Client: Which surface of the target, thiol reductase thioredoxin, does this nanobody cover?

Consultant: A patch made mostly of loops, around the pair of cysteines that thioredoxins use for redox chemistry. Every effect I describe comes from comparing computed structures of the complex, so neither the structures nor the outcomes are measurements.

Client: The target sequence is: MYWKFIHLELKSMTGIKGVWIRDVMELNEENFDREVIRSKIPVFVFFWASWCTACKRTQEMVKKLDGEYSEKMKIHSLNVDRNFTISERYNIRGVPTFIVFVDGSETKREIGAKSKKQLEEMISEFV

The starting nanobody, numbered sequentially rather than by an antibody scheme, is: QVQLVESGGGLVQPGRSLRLSCAASGYFSSPPPMAWYRQAPGKQRELVASISDDGRINYADSVKGRFTISRDNGKNTVYLQMNSLKPEDTAVYYCNVGAGLYWGQGTQVTVSS

Folding the sequences together gives this model.
């Protein structure tokens, strides 16, 4: 189960409905298996760190992607400073890093700052 | 992309001192965690000293009182002052930034009589 309850209740981006896009679900050792490995739809994971200059702008892009693709793909983030074991498992060697998982397996990886269009191109192959 | 440039390694006699430096390229929006690791022949890479993102410092028991980690946040540089060196300190020393994310190429420290 993912906290994206607001994701399932996403309303129009217009001011009439007052849509407030929350932070995407943060992954950790307790939820990673359920939300990524056992997911029945593709999962996009944004790996980040608080000291990463590019990650703040990237986080806003990821929130928008979550709002746009929520029915077709899970979109989550993972703080590498708080999740060393998972970061090591997937050999995260820089932030930001983006990985698409399909049936629990890493299928695509991009490293470094990306535009929203580049991230859309990355995920469009899986939706 | 962060690149790390290490310096300060070498061959020294027991009891002498060395100072390792590691300069990280780029800008960080807040201080990242920084650390020194070492790997002796035939052994796994081991933590020597670290500074966490909130400034907490830790040392391996084998180096406490002899080694000092410090950093210059204005220059994105981390240092390891190594005093009273012993043959057991012989290893390749690696700079790490970002809790395992960015690694230097390593600098050899050899302590031999």
């Amino acid at each position: 189960m993912y906290w994206k309850f607001i994701h399932l209740e996403l309303k129009s981006m217009t001011g009439i409905k007052g849509v407030w896009i929350r932070d995407v679900m943060e992954l950790n050792e307790e939820n990673f298996d359920r939300e990524v490995i056992r997911s029945k739809i593709p999962v996009f994971v944004f790996f980040w760190a608080s000291w990463c200059t590019a990650c703040k702008r990237t986080q806003e892009m990821v929130k928008k992607l979550d709002g746009e693709y929520s029915e077709k793909m899970k979109i989550h983030s993972l703080n590498v400073d708080r999740n060393f074991t998972i970061s090591e498992r997937y050999n995260i060697r820089g932030v930001p890093t983006f990985i698409v998982f399909v049936d629990g397996s890493e299928t695509k990886r991009e490293i470094g700052a990306k535009s929203k269009k580049q991230l859309e191109e990355m995920i469009s192959e899986f939706v | 992309q962060v690149q790390l440039v290490e310096s300060g390694g070498g061959l020294v006699q027991p009891g002498r001192s060395l100072r390792l430096s590691c300069a990280a390229s780029g800008y960080f929006s807040s201080p990242p965690p920084m650390a020194w690791y070492r790997q002796a022949p035939g052994k796994q890479r081991e933590l020597v000293a670290s500074i966490s993102d909130d400034g907490r410092i830790n040392y391996a028991d084998s180096v406490k009182g002899r080694f000092t980690i410090s950093r210059d946040n204005g220059k994105n540089t981390v240092y390891l002052q190594m005093n009273s060196l012993k043959p057991e300190d012989t290893a390749v020393y690696y700079c790490n930034v970002g809790a395992g994310l960015y690694w230097g190429q390593g600098t050899q420290v050899t302590v031999s009589s």

How do they meet?

Consultant: The binder's CDR1 wraps around the target's W51, while CDR3 lies between W51 and the target loop running from I92 to V95. CDR2 sits near the target's D81 and R82. Each design is compared with the template, meaning the best so far.

Client: The binder's G100, in CDR3, only grazes the target's I92 and R93. Is G100→W a help, a hindrance or neither?

Consultant: A predicted hindrance. The complex has no reliable pose, so I can't assign contacts to the tryptophan. Perhaps the loop needs glycine's small size or backbone freedom.

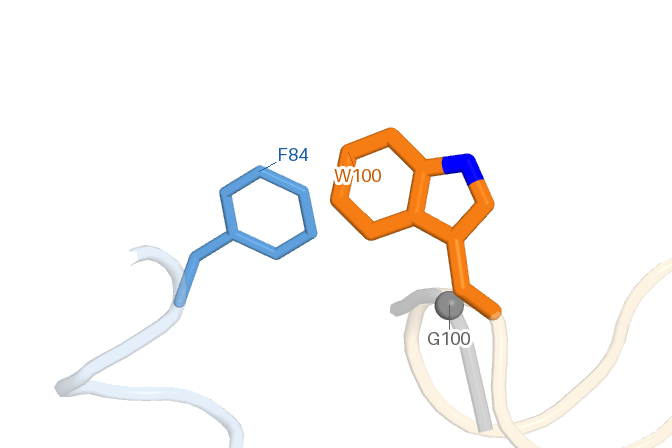
The swap G100→W near the target's F84, with the old side chain gray, the new one orange and target residues blue. These views use one predicted model apiece and draw its polar contacts as dashes; only those that persist from model to model count as bonds in the text.

Client: S30 in CDR1 rests against the target's W51. What happens to binding with S30→F?

Consultant: Predicted binding decreases, and the binder's placement becomes uncertain. An aromatic ring might seem a good partner for tryptophan, but this turn may have room only for serine.

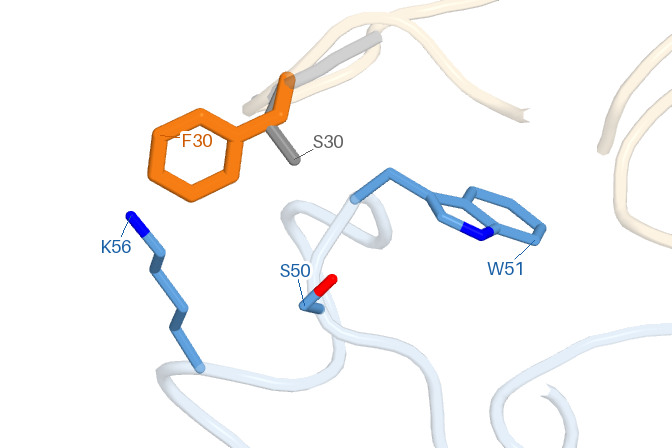
S30→F beside the target's S50, W51 and K56.

Client: The binder's F28 also lies against W51. Does F28→Q together with S30→M favour binding or disfavour it?

Consultant: The prediction strongly disfavours it, and offers no trustworthy pose. Two contacts with W51 change at once, one losing its ring and the other gaining bulk, so I can't divide the blame.

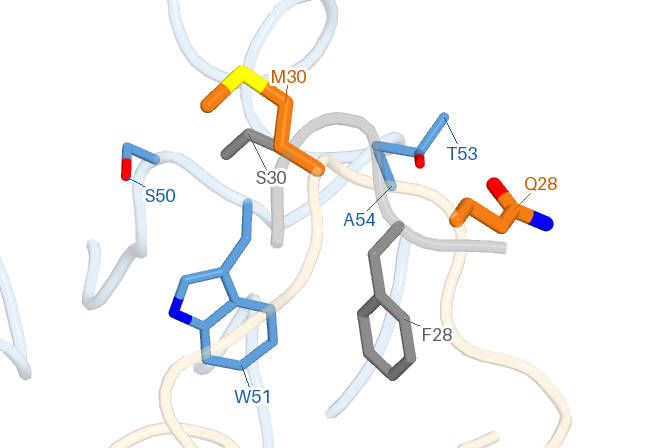
F28→Q and S30→M laid onto the template's pose, with the target's S50, W51, T53 and A54.

Client: How does S30→T with G100→P look? That alters a W51 contact and the glycine skimming I92 and R93.

Consultant: Poor: modelled binding deteriorates, with no dependable arrangement of the chains. Threonine adds a branch and proline restricts the backbone. Either could disturb its loop.

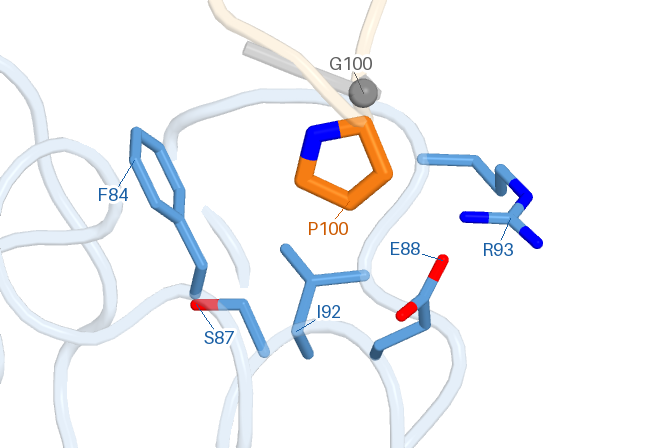
G100→P with the target's F84, S87, E88, I92 and R93.

Client: Y102 in CDR3 contacts the target's W51 and G94 and hydrogen-bonds to the backbone of V95. How would Y102→F change the interaction?

Consultant: It is expected to weaken it, and the pose is no longer clear. Phenylalanine keeps the ring and lacks only the hydroxyl, which suggests that the hydrogen bond to V95 helps anchor CDR3.

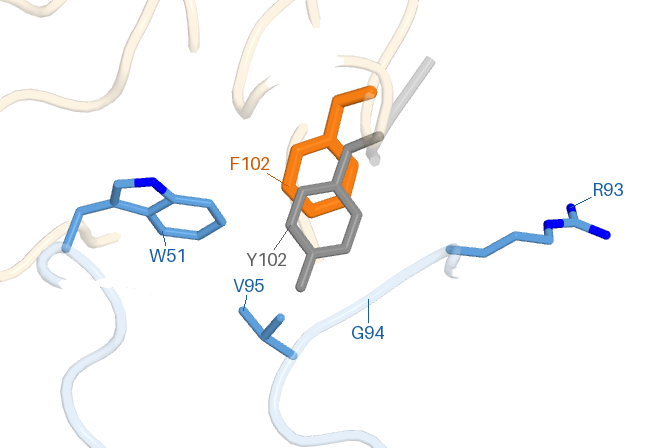
Y102→F among the target's W51, R93, G94 and V95.

Client: Does F28→I, replacing the ring that lies on W51, gain or lose affinity?

Consultant: It loses predicted affinity, and no convincing pose emerges. Isoleucine is still hydrophobic, so I infer that the flat aromatic face matters against the target's tryptophan.

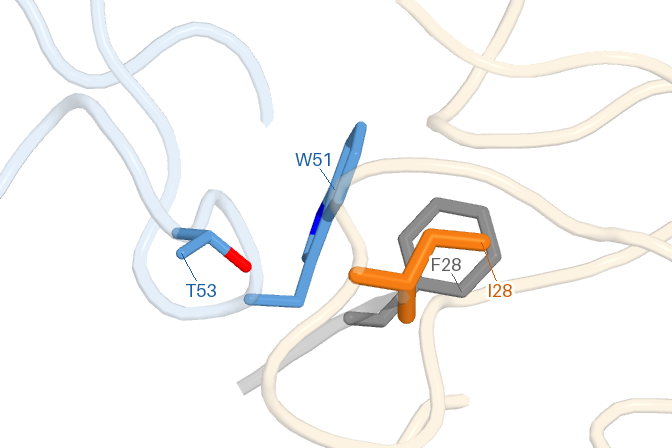
F28→I next to the target's W51 and T53.

Client: The backbone of Y27 in CDR1 hydrogen-bonds to the target's T53, and A99 in CDR3 just brushes its D81 and F84. What is your verdict on Y27→H with A99→M?

Consultant: A predicted help, and this design becomes the template. H27 keeps the backbone bond, M99 leans on D81, and the binder's S29 gains contact with the target's K56. Methionine's reach may fill space that alanine leaves empty, but neither swap is tested alone.

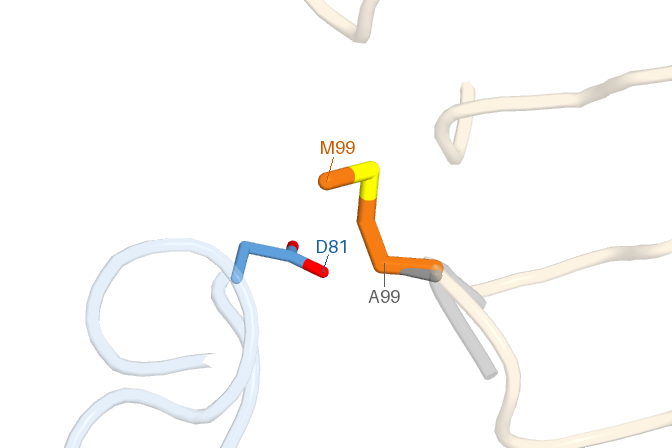
A99→M beside the target's D81.

Client: H27 holds that bond to T53, and L101 in CDR3 nestles among the target's W51, I92, R93 and V95. What happens with H27→D and L101→E?

Consultant: Predicted binding decreases sharply, with no credible pose. Putting a carboxylate into the largely nonpolar site around the binder's position 101 is probably costly, even with R93 nearby, though the aspartate may contribute too.

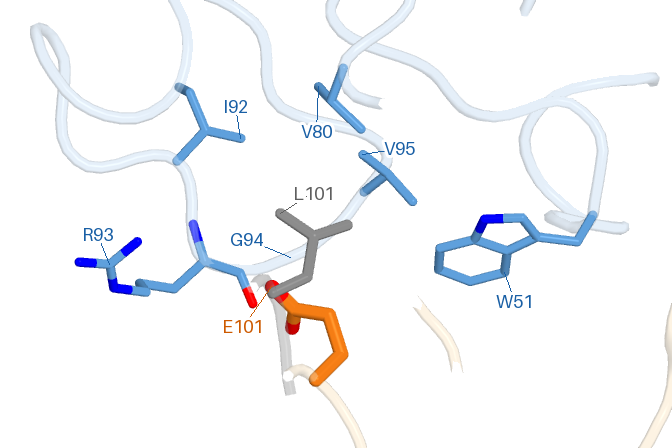
L101→E with the target's W51, V80, I92, R93, G94 and V95.

Client: The binder's D53, in CDR2, forms a salt bridge with the target's R82 but sits close to its D81. Does D53→L favour binding or disfavour it?

Consultant: The prediction favours it, so it joins the template. L53 packs against D81. The binder's L101 picks up the target's G94, while S29 loses K56, and P33 and M99 lose D81. Removing the repulsion between two aspartates seems to be worth more than the salt bridge.

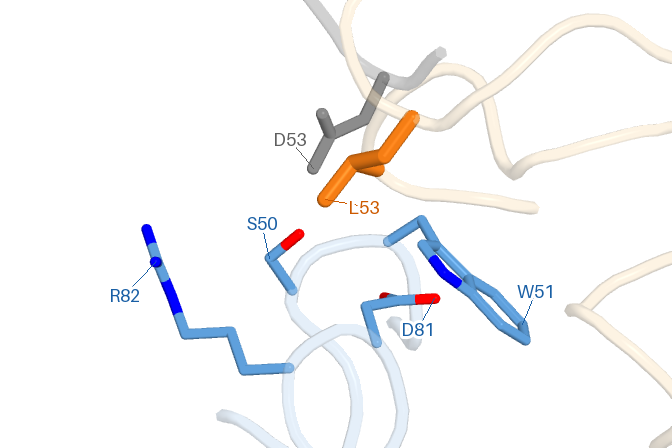
D53→L with the target's S50, W51, D81 and R82.

Client: In this template L101 touches the target's W51, V80, R93, G94 and V95. How does L101→I look?

Consultant: Promising: computed binding improves, and the template takes this swap too. I101 contacts V80, I92, R93 and G94, giving up W51 and V95. The two side chains are the same size, so the likely gain is in shape, with isoleucine's earlier branch fitting better toward I92.

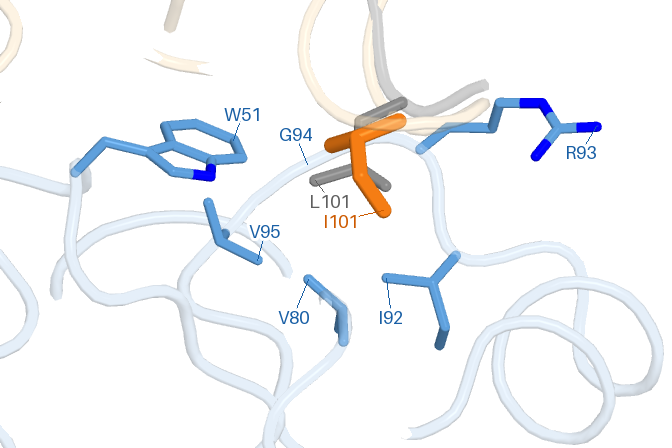
L101→I among the target's W51, V80, I92, R93, G94 and V95.

Client: F28 and P33 in CDR1 both press on W51. How would F28→N with P33→I change the interaction?

Consultant: It is predicted to weaken it greatly, leaving the pose unresolved. Losing the aromatic ring fits the earlier results at position 28. Losing proline may also loosen the loop, but that effect isn't isolated.

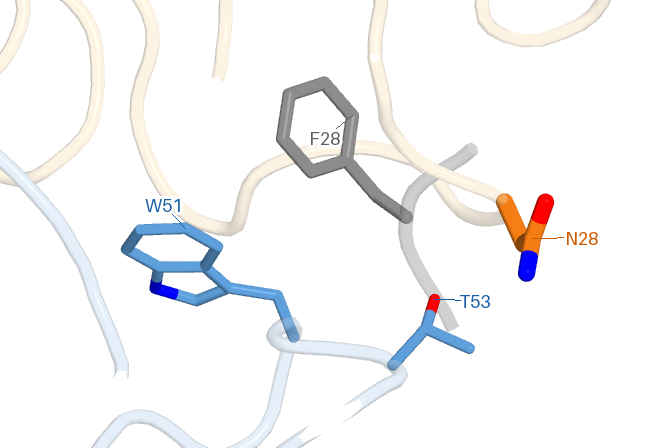
F28→N laid onto the template's pose, with the target's W51 and T53.

Client: Y102 now packs against W51, G94 and V95 and still bonds to the V95 backbone. Does Y102→W gain or lose affinity?

Consultant: It loses a great deal of predicted affinity. W102 still meets W51 and G94, but it leaves V95 and hydrogen-bonds to the backbone of the target's R93 instead. As with phenylalanine, the link to V95 cannot be supplied by a hydroxyl, so tyrosine's particular geometry appears to matter.

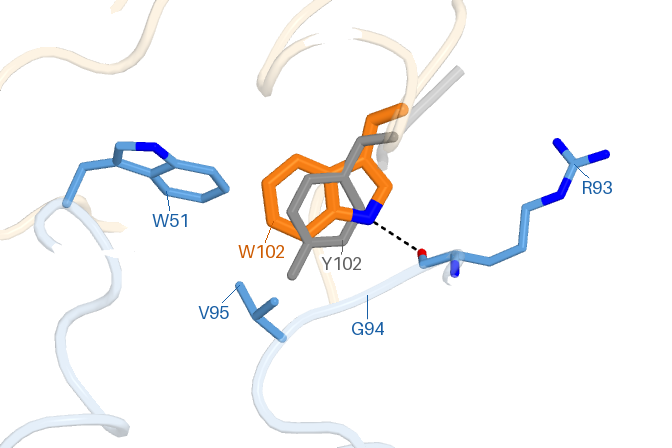
Y102→W with the target's W51, R93, G94 and V95.

Client: The binder's M99 now rests on the target's F84, and I101 on V80, I92, R93 and G94. Are M99→H and I101→H together a help or a hindrance?

Consultant: A major hindrance in the prediction, and the binder has no well-defined position. Both swaps put a polar ring where an aliphatic chain meets nonpolar surface, so either could be responsible.

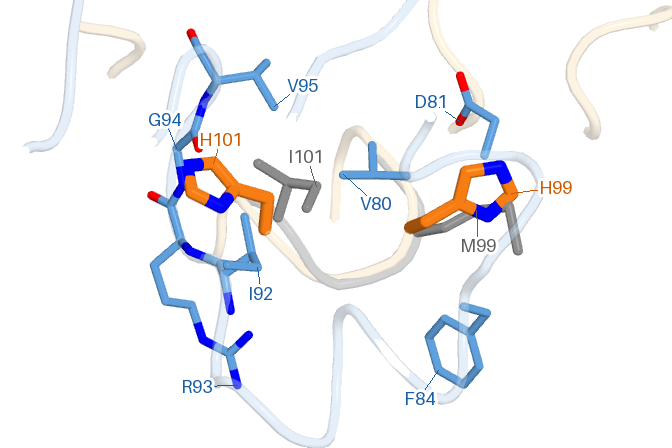
M99→H and I101→H laid onto the template's pose, with the target's V80, D81, F84 and I92 through V95.

Client: The backbone of G100 now hydrogen-bonds to the target's R93, and I101 has the contacts just described. What happens with G100→F and I101→F?

Consultant: Expected binding decreases steeply. F100 reaches the target's F84 but lacks the bond to R93. F101 adds W51 and V95 to isoleucine's partners, and the binder's S30 gains a hydrogen bond to the backbone of the target's S50. The added contacts don't explain the loss, though two bulky rings may strain CDR3.

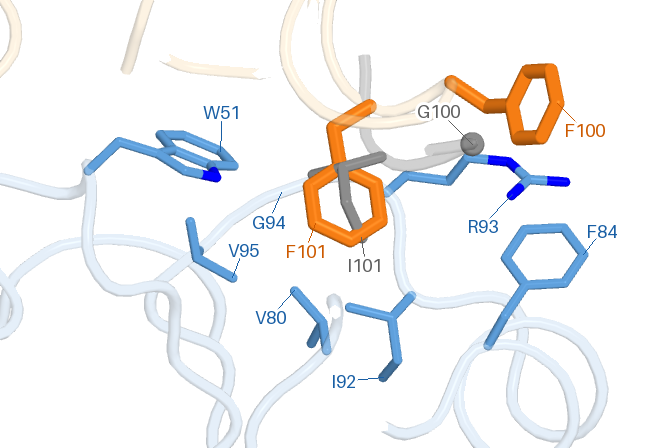
G100→F and I101→F with the target's W51, V80, F84 and I92 through V95.

Client: The binder's P32 lies on W51 and its L53 on D81. Does P32→F with L53→R favour binding?

Consultant: The prediction heavily disfavours it, and gives no pose to rely on. Arginine might be expected to pair with D81, but the target's R82 could repel it, and replacing proline could reshape CDR1. I can't separate the two.

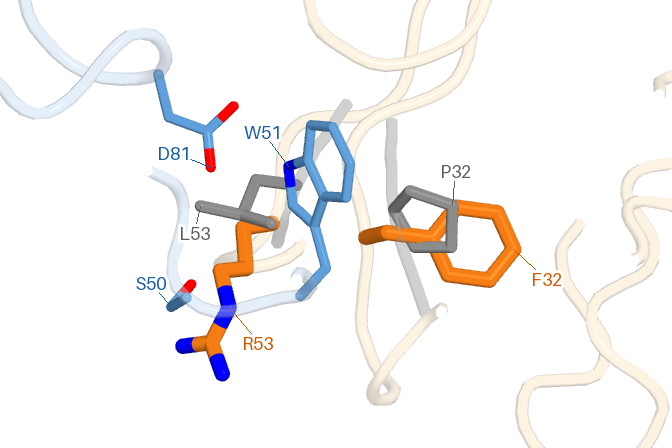
P32→F and L53→R with the target's S50, W51 and D81.

Client: How does I101→F look alone, replacing the isoleucine that meets V80, I92, R93 and G94?

Consultant: Very poor: modelled binding deteriorates badly. F101 keeps those partners and adds W51 and V95, so touching more residues doesn't ensure a better fit. The ring is probably too large or flat for this site, and this swap could by itself account for the loss when paired with G100→F.

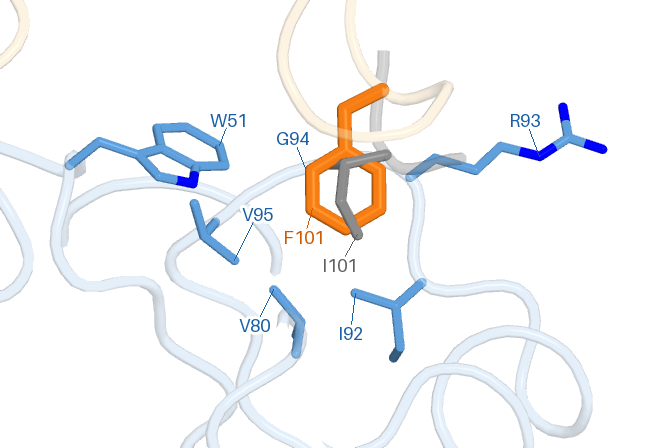
I101→F among the target's W51, V80, I92, R93, G94 and V95.

Client: Which design is best overall?

Consultant: The one carrying Y27→H, D53→L, A99→M and L101→I. Its predicted binding is far better than the starting nanobody's, and its interface is modelled with confidence. Its sequence is: QVQLVESGGGLVQPGRSLRLSCAASGHFSSPPPMAWYRQAPGKQRELVASISLDGRINYADSVKGRFTISRDNGKNTVYLQMNSLKPEDTAVYYCNVGMGIYWGQGTQVTVSS

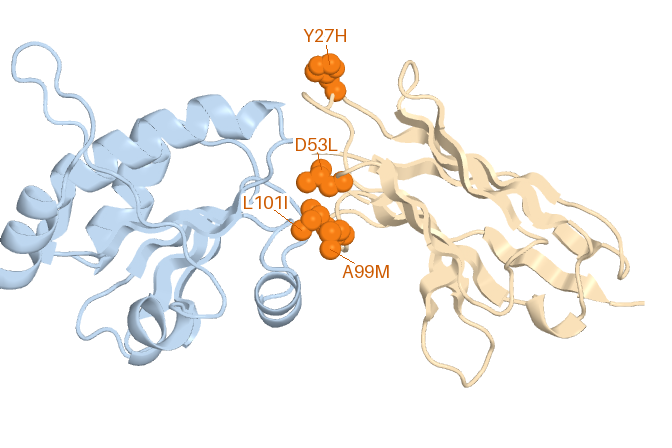
The whole final complex, with the target pale blue, the binder pale orange and side chains that differ from the start as orange spheres.

Client: What does this target want from a binder?

Consultant: The predictions favour a close wrap around the target's W51, made by the binder's aromatic F28, its prolines P32 and P33, and hydrogen bonds from S29, with a small serine kept at 30. The prolines are changed only in paired swaps and S29 not at all, so their roles rest mainly on contacts.

Along the target's I92 to V95 loop, they favour glycine at the binder's position 100, a compact branched aliphatic side chain at 101, and tyrosine at 102 to bond with the V95 backbone. Leucine at 53 is preferred to an acid beside the target's D81. H27 and M99 are supported as a pair, with the methionine ending up against the target's F84.

The predictions argue against extra bulk at the binder's 30 and 100, losing the ring at 28, and substituting another aromatic at 102. At 101, avoid phenylalanine and, on the weaker evidence of paired swaps, polar or charged side chains.